Student: The target is a winged helix-turn-helix domain-containing protein: MSTNTKNQTNRILRYLRSGRGITPMSALTRFKCMRLAARIEELRDAGIRIHSRMMNRGGKRFACYSLA

The starting nanobody, numbered sequentially along its chain, is: QVQLQESGGGLVQPGGSLRLSCAASGFRVSYFTVGWFRQAPGKEREFVAASDEVDGSTNYADSVKGRFTISTDNAKNTVYLQMNSLNSGDTAVYYCAADQSNVVASPDESDYYYWGQGTQVTVSS

Structure prediction before any mutation:
């Protein structure tokens, strides 16, 4: 649990709290987070309810996460 | 599965102090807004204090500023309300509440999804 990883998890949670969904690309560009799914799992382990939805853009499939 | 359990209420003399505890299970308090509300007999429930460690925010009702302090022990997953300089106007049932949503340290009870059962605080001469 590095300080950098904990800071990423907090920033991602703040972003989700705004009512927006987050994708691997936006997590990377906004928060330099290379492993969004791991951060989401940490939040879920902490009791945060998070929906996931599969998206398709440009022939690529990826998850979009939002607060439930 | 989420539970909030308040404790630490009781009878205290005016000018005295009490510390309330809110033990949480099913979620980590460090990722939630956690608040305290109170309800005196015959009155509507009112905001007391709230904190959110993700945002680094605290919020206090004007009537308790300088007298009450909210704090968190993450190892025990417990939020505290230290109440000093108590007076008869502080007599109430105190409730702990929590939410994962976007209204950080909100003074509005409608922004909180999870609630405890309450603990009685009585300030009497």
């Amino acid at each position: 649990m590095s300080t950098n990883t904990k800071n990423q998890t907090n920033r991602i949670l703040r972003y989700l709290r705004s009512g927006r969904g987050i994708t691997p690309m936006s997590a990377l560009t906004r928060f330099k987070c290379m492993r969004l799914a791991a951060r989401i799992e940490e939040l879920r382990d902490a009791g945060i309810r998070i929906h996931s939805r599969m998206m398709n853009r440009g022939g690529k499939r990826f998850a979009c996460y939002s607060l439930a | 599965q989420v539970q909030l359990q308040e404790s630490g209420g009781g009878l205290v003399q005016p000018g005295g102090s009490l510390r309330l505890s809110c033990a949480a299970s099913g979620f980590r308090v460090s990722y939630f807004t956690v608040g305290w509300f109170r309800q005196a007999p015959g009155k509507e429930r009112e905001f007391v204090a709230a904190s959110d460690e993700v945002d680094g925010s605290t919020n206090y009702a004007d009537s308790v500023k300088g007298r009450f302090t909210i704090s968190t022990d993450n190892a025990k997953n417990t939020v505290y309300l230290q109440m000093n300089s108590l007076n008869s106007g502080d007599t109430a049932v105190y409730y702990c509440a929590a939410d994962q949503s976007n209204v950080v340290a909100s003074p509005d009870e409608s922004d909180y999804y999870y609630w405890g059962q309450g603990t009685q605080v009585t300030v009497s001469s």

Tutor: Every structure and binding effect here is inferred by computation, not observed.

Student: What happens to binding if we go with G to Q at position 26 and V to M at position 54?

Tutor: Predicted binding gets weaker. The binder's V54, in CDR2, rests against the target's L13, R14 and R17, while G26, in CDR1, only grazes target G47. The mutant has no reliable placement. Methionine may be too long for valine's spot, but the two mutations cannot be judged separately. The starting design remains the incumbent, our best so far.

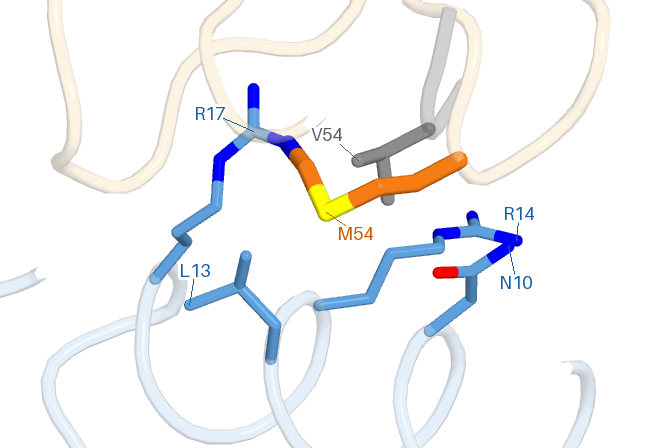
V to M at position 54 near target N10, L13, R14 and R17, with the old side chain gray, the new one orange and target residues blue. In every panel, a dashed line is a polar contact in that particular model; the text goes by what most predictions agree on, which may be fewer bonds.

Student: Does S to K at position 110 favour binding or disfavour it?

Tutor: Favours it, by prediction. Neither serine nor lysine at this CDR3 position keeps a steady contact with the target, so the contacts do not explain the gain. K110 joins the incumbent.

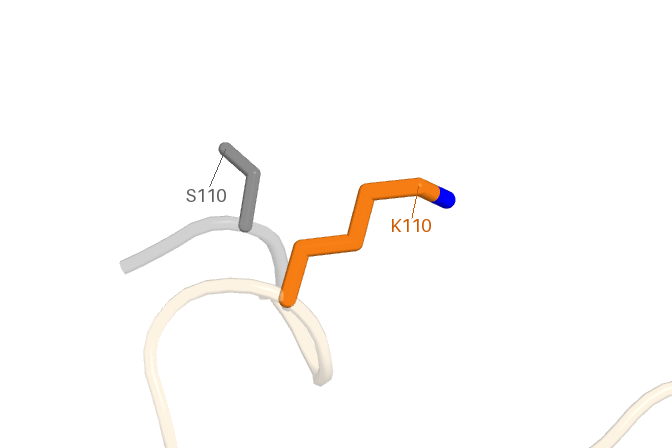
S to K at position 110, with no target residue close enough to draw.

Student: After D to V at position 52, how well does this binder bind?

Tutor: Probably much less well than before. D52, in CDR2, forms a salt bridge with the target's R17. Valine has no charge to pair with arginine, which may be why the mutant finds no convincing position on the target. D52 stays.

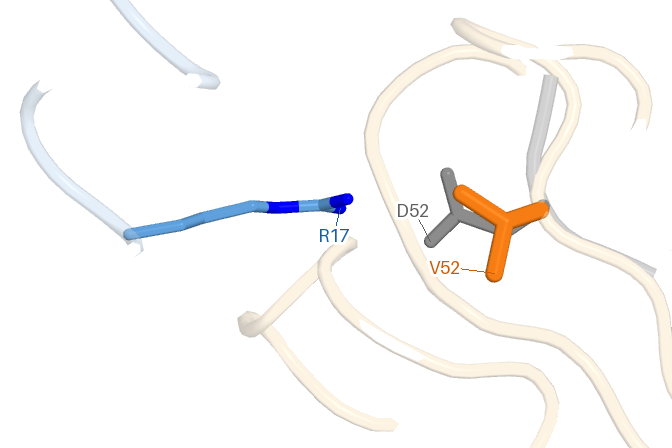
D to V at position 52, overlaid on the earlier pose beside target R17.

Student: How does D to E at position 52 alter the way the binder recognises the target?

Tutor: Predicted recognition worsens sharply, and no trustworthy complex emerges. Glutamate keeps the negative charge but reaches one carbon farther. That suggests the salt bridge to target R17 depends on where the carboxylate sits as well as on its charge.

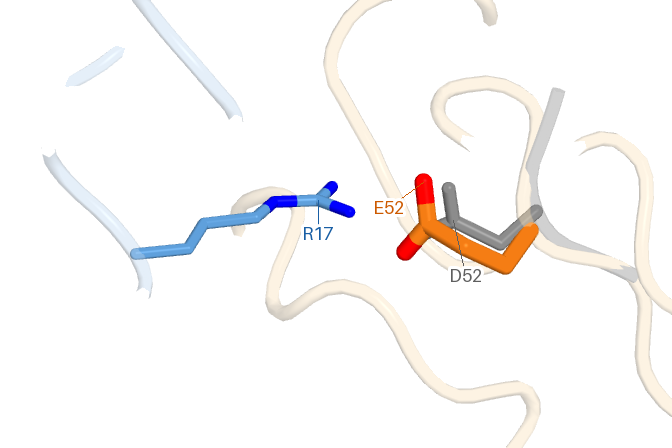
D to E at position 52, overlaid on the earlier pose beside target R17.

Student: Would F to Y at position 32 help or hurt the interaction with the target?

Tutor: Hurt, and badly, the prediction says. F32, in CDR1, lies against G47 and I48 in a target loop. Tyrosine adds only a hydroxyl, yet the mutant's placement becomes uncertain. Perhaps that polar group finds neither room nor a hydrogen-bond partner.

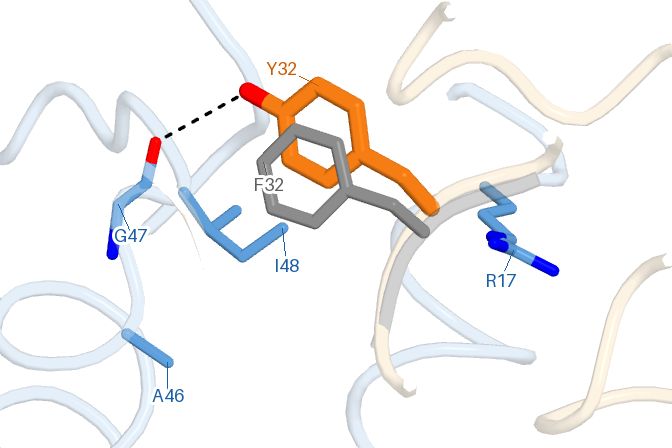
F to Y at position 32, with target R17, A46, G47 and I48.

Student: Would ordering D to Y at position 52 with N to Y at position 102 give me a better binder than I have now?

Tutor: No, expect a far worse one, with no dependable pose. Tyrosine cannot replace D52's salt bridge to target R17. N102, in CDR3, also leans on that arginine and hydrogen-bonds to its backbone. Both mutations alter partners of R17, and either could be responsible.

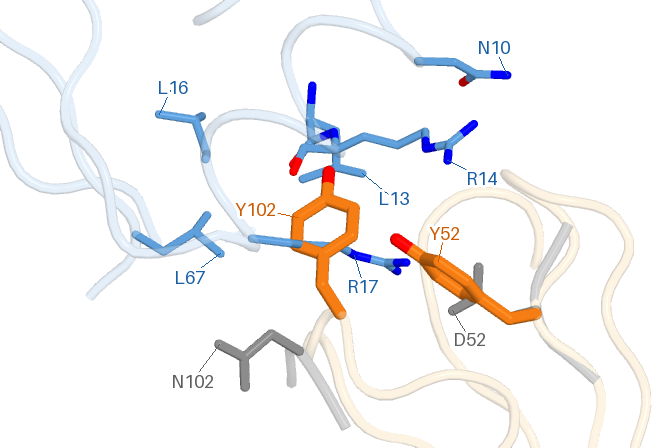
D to Y at position 52 and N to Y at position 102, overlaid on the earlier pose with target N10, L13, R14, L16, R17 and L67.

Student: What happens to binding with D to K at position 52?

Tutor: It is predicted to get much weaker, and the binding arrangement is unresolved. Lysine replaces the acid that pairs with target R17 with a positive charge, plausibly turning attraction into repulsion. Since valine and glutamate also fare badly, losing aspartate's particular fit may be reason enough.

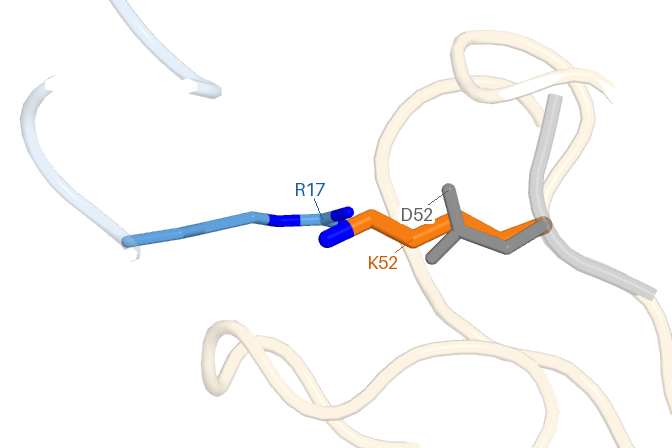
D to K at position 52, overlaid on the earlier pose beside target R17.

Student: Does Q to A at position 100 favour binding or disfavour it?

Tutor: Strongly disfavours it, as modelled. Q100, in CDR3, nestles against the target's I48 and R49 and hydrogen-bonds to the backbone of R49. Alanine lacks both the reach and the amide, a likely reason the mutant cannot be placed with confidence.

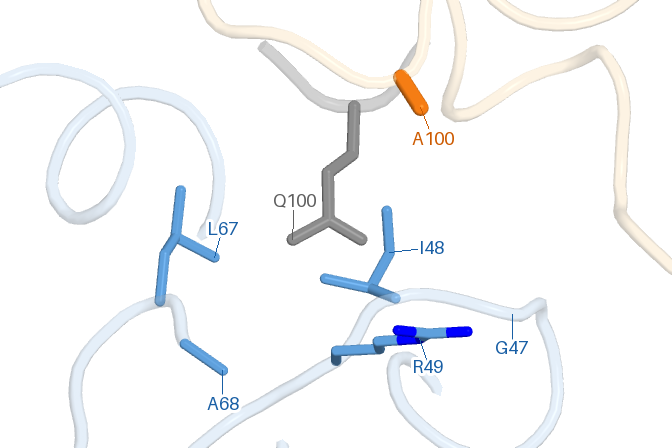
Q to A at position 100, with target G47, I48, R49, L67 and A68.

Student: After Q to W at position 100, how well does it bind?

Tutor: Probably far less well, again without a credible pose. Tryptophan offers plenty of surface, but its rigid rings are unlikely to reproduce glutamine's bond to the backbone of target R49. Taken with alanine, this points to a need for a slender side chain with a polar tip.

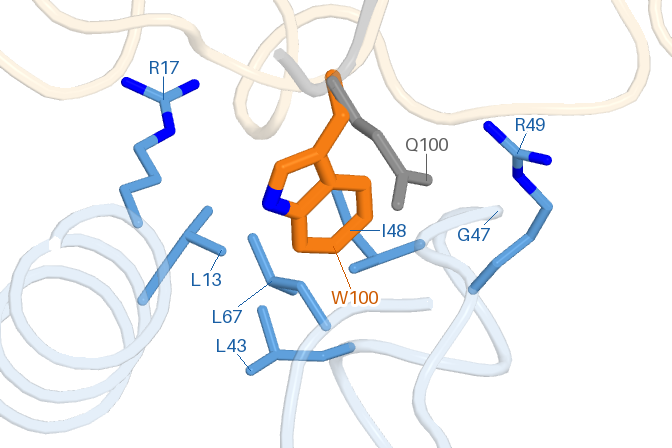
Q to W at position 100, overlaid on the earlier pose with target L13, R17, L43, G47, I48, R49 and L67.

Student: How do F to L at position 32 and T to V at position 33 alter recognition?

Tutor: Computed recognition worsens greatly, leaving the docking uncertain. Leucine gives up the flat ring that covers target G47 and I48, and valine removes the hydroxyl of T33, which just brushes target R17. Either CDR1 mutation could matter, and neither is kept.

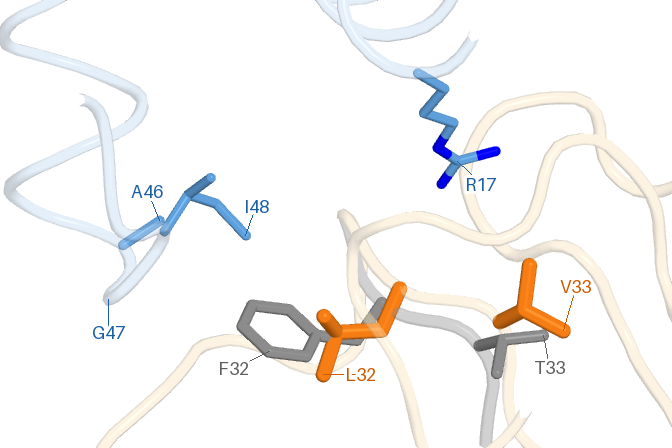
F to L at position 32 and T to V at position 33, with target R17, A46, G47 and I48.

Student: Would V to T at position 103 help or hurt?

Tutor: Help, according to the prediction. V103, in CDR3, has no lasting target contact, whereas threonine settles against the target's R17. The backbones of binder Q100 and N102 now hydrogen-bond to R17, while N102 loses its earlier packing and side-chain bond there. Binder V54 also regains a backbone bond to target R14 that the starting design has. A polar residue of valine's size may let the loop fit more closely around R17. T103 is carried forward with K110.

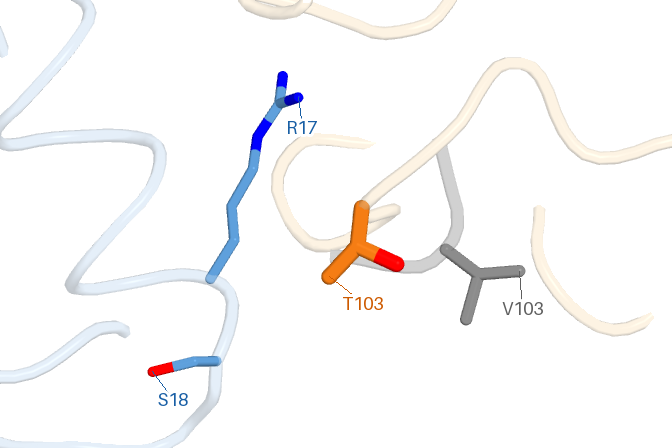
V to T at position 103, with the old binder overlaid on the new pose near target R17 and S18.

Student: Would ordering N to Y at position 102 by itself give me a better binder than the incumbent?

Tutor: No, a much worse one is predicted. The tyrosine does touch the target's R17, G19 and L67, but the backbone bonds from binder positions 100 and 102 to R17 disappear, along with T103's packing. The ring seems to gain its contacts at the expense of a more valuable arrangement.

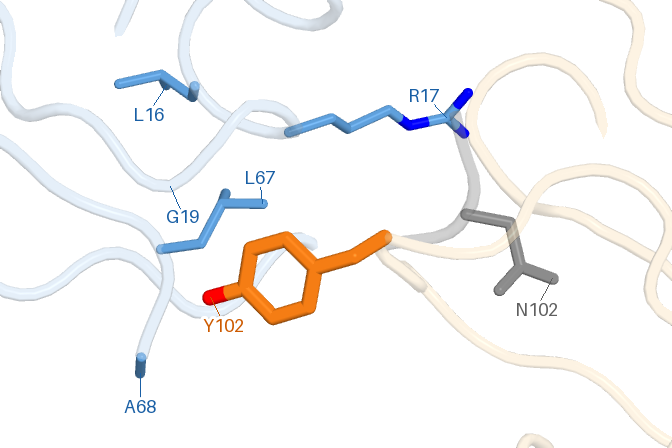
N to Y at position 102, with target L16, R17, G19, L67 and A68.

Student: What happens if we go with D to I at position 55 and N to L at position 102?

Tutor: Predicted binding improves. D55, in CDR2, hardly reaches the target's R14, while isoleucine sits against it. Although arginine is charged, its hydrocarbon stem can suit a nonpolar neighbour. L102 keeps the backbone bond to target R17, which needs no side-chain amide. The new packing may explain the gain, but neither mutation is tested alone. Both enter the incumbent.

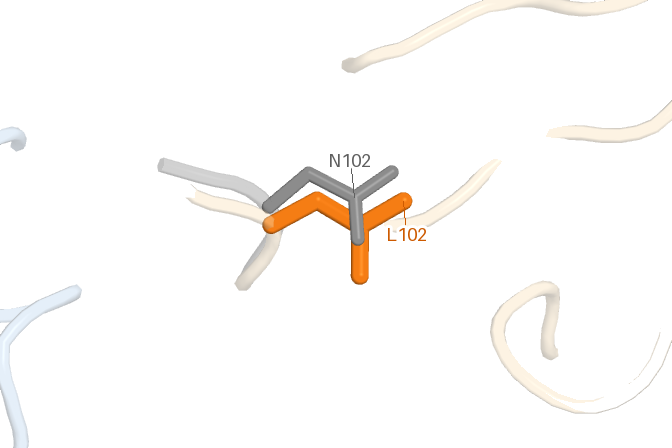
N to L at position 102, with no target residue close enough to draw.

Student: Does D to K at position 52, together with S to R at position 101, favour binding or disfavour it?

Tutor: Heavily disfavours it in the model, which finds no secure pose. S101, in CDR3, only skims target R17 and L67. The mutations add two positive charges near R17 and remove its salt-bridge partner. K52 is already damaging alone, so this says little about R101.

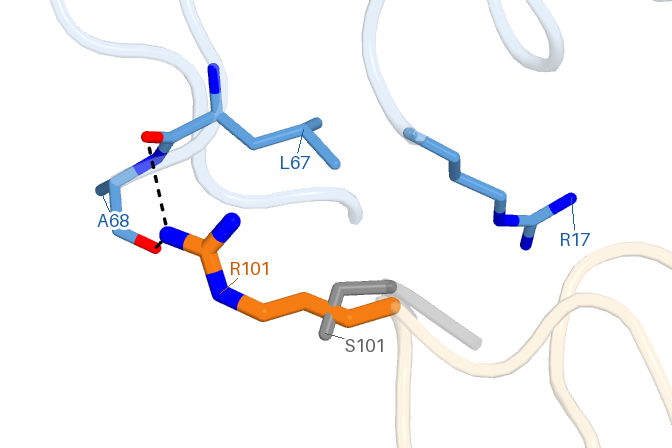
S to R at position 101, with target R17, L67 and A68.

Student: After R to Y at position 28 and Y to F at position 114, how well does the binder bind?

Tutor: Probably less well than before. In CDR1, Y28 preserves arginine's packing and backbone-to-backbone bond with target A46. In CDR3, Y114 hydrogen-bonds to target R49, and phenylalanine, lacking the hydroxyl, loses that contact. This is the likelier cause, though a cost at position 28 cannot be excluded.

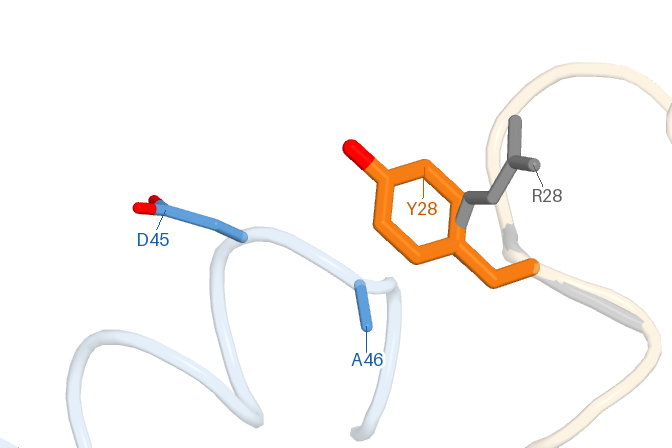
R to Y at position 28, with target D45 and A46.

Student: How does Y to A at position 113 alter recognition?

Tutor: Predicted recognition is roughly unchanged. Y113, in CDR3, makes only glancing contact with target R49, and alanine makes none that persists. The ring appears to contribute little, but removing it brings no clear gain, so the incumbent keeps Y113.

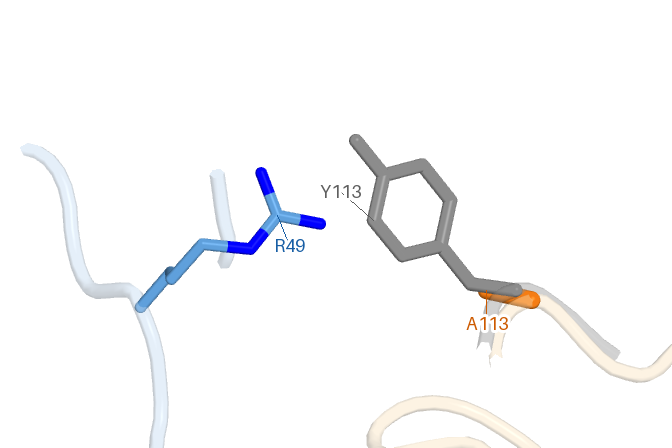
Y to A at position 113, with target R49.

Student: Would S to K at position 30 help or hurt the interaction?

Tutor: It is expected to hurt. S30, in CDR1, sits at the fringe of the target's K6. The mutation brings a second positive charge close to that lysine, and repulsion is a reasonable explanation. S30 stays.

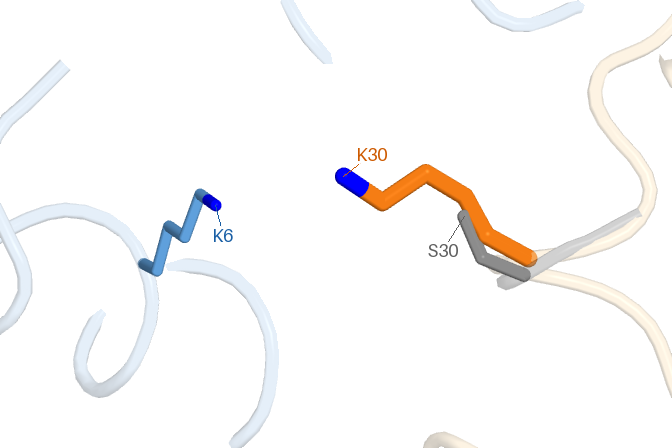
S to K at position 30, with target K6.

Student: Would ordering F to L at position 32 with Y to H at position 114 give me a better binder?

Tutor: No, the prediction is a far worse one. L32 only brushes target R17 and I48, where phenylalanine rests on G47 and I48, and H114 loses the bond to target R49. Binder V54 also stops packing against target L13 and R17, as does binder Q100 against R49. New contacts, from binder F27 to target G47 and from binder T33 and I55 to target R17, apparently do not compensate. The blame cannot be divided between the mutations.

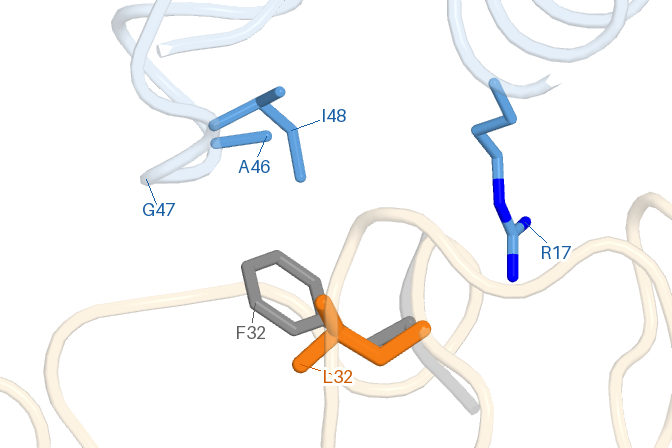
F to L at position 32, with target R17, A46, G47 and I48.

Student: What happens to binding if we go with V to E at position 54?

Tutor: Computed binding gets much weaker, with no well-defined complex. An acid might look attractive beside the target's R14 and R17, but valine packs against those residues and the nonpolar L13. Glutamate probably spoils a compact hydrophobic fit, a reading consistent with the earlier mutant containing M54.

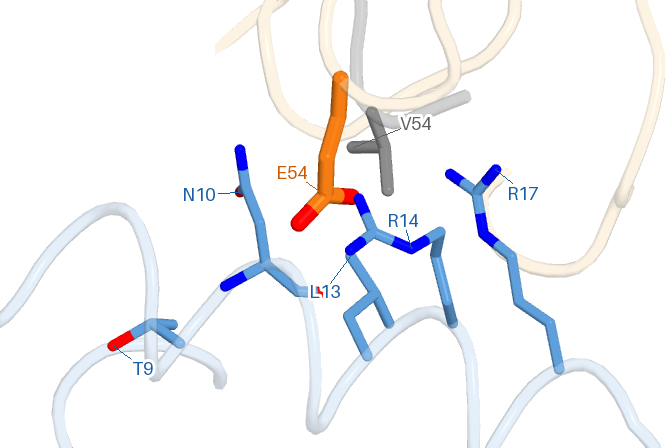
V to E at position 54, overlaid on the earlier pose with target T9, N10, L13, R14 and R17.

Student: Which design comes out best overall?

Tutor: The incumbent carrying I55, L102, T103 and K110, whose modelled interface is confident and whose predicted binding is far better than the starting design's: QVQLQESGGGLVQPGGSLRLSCAASGFRVSYFTVGWFRQAPGKEREFVAASDEVIGSTNYADSVKGRFTISTDNAKNTVYLQMNSLNSGDTAVYYCAADQSLTVASPDEKDYYYWGQGTQVTVSS

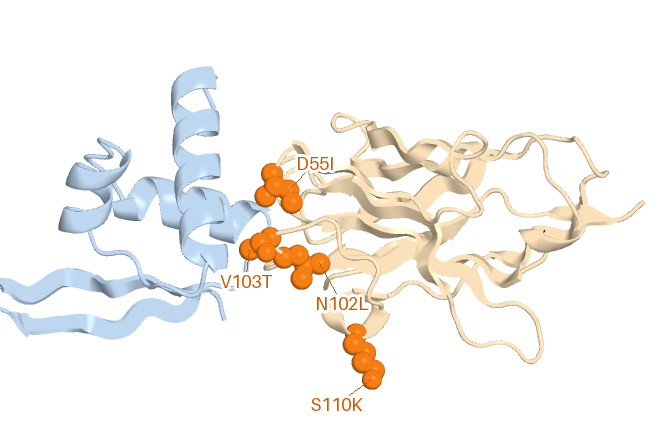
The whole final complex, with the target pale blue, the binder pale orange and side chains that differ from the start as orange spheres.

Student: So what does this target want from a binder?

Tutor: The predictions favour a binder that surrounds the target's R17, with aspartate at position 52 for the salt bridge, threonine at 103 for packing, and backbone hydrogen bonds from Y31, Q100 and L102. They also favour compact nonpolar side chains along that helix, with V54 against target L13, R14 and R17, and possibly I55 against R14. Binder Y31 covers target T9, L13, L43, A46 and I48, though no mutant tests it.

Along the target's A46 to R49 stretch, the modelled interface uses a backbone bond from position 28, phenylalanine's plain ring at 32, glutamine's amide at 100 and probably tyrosine's hydroxyl at 114. Lysine at 110 is favoured for no evident structural reason.

The predictions argue against replacing the binder's D52, even with glutamate, and against tyrosine at 32 or 102, alanine or tryptophan at 100, glutamate at 54, and a positive charge at 30 beside the target's K6.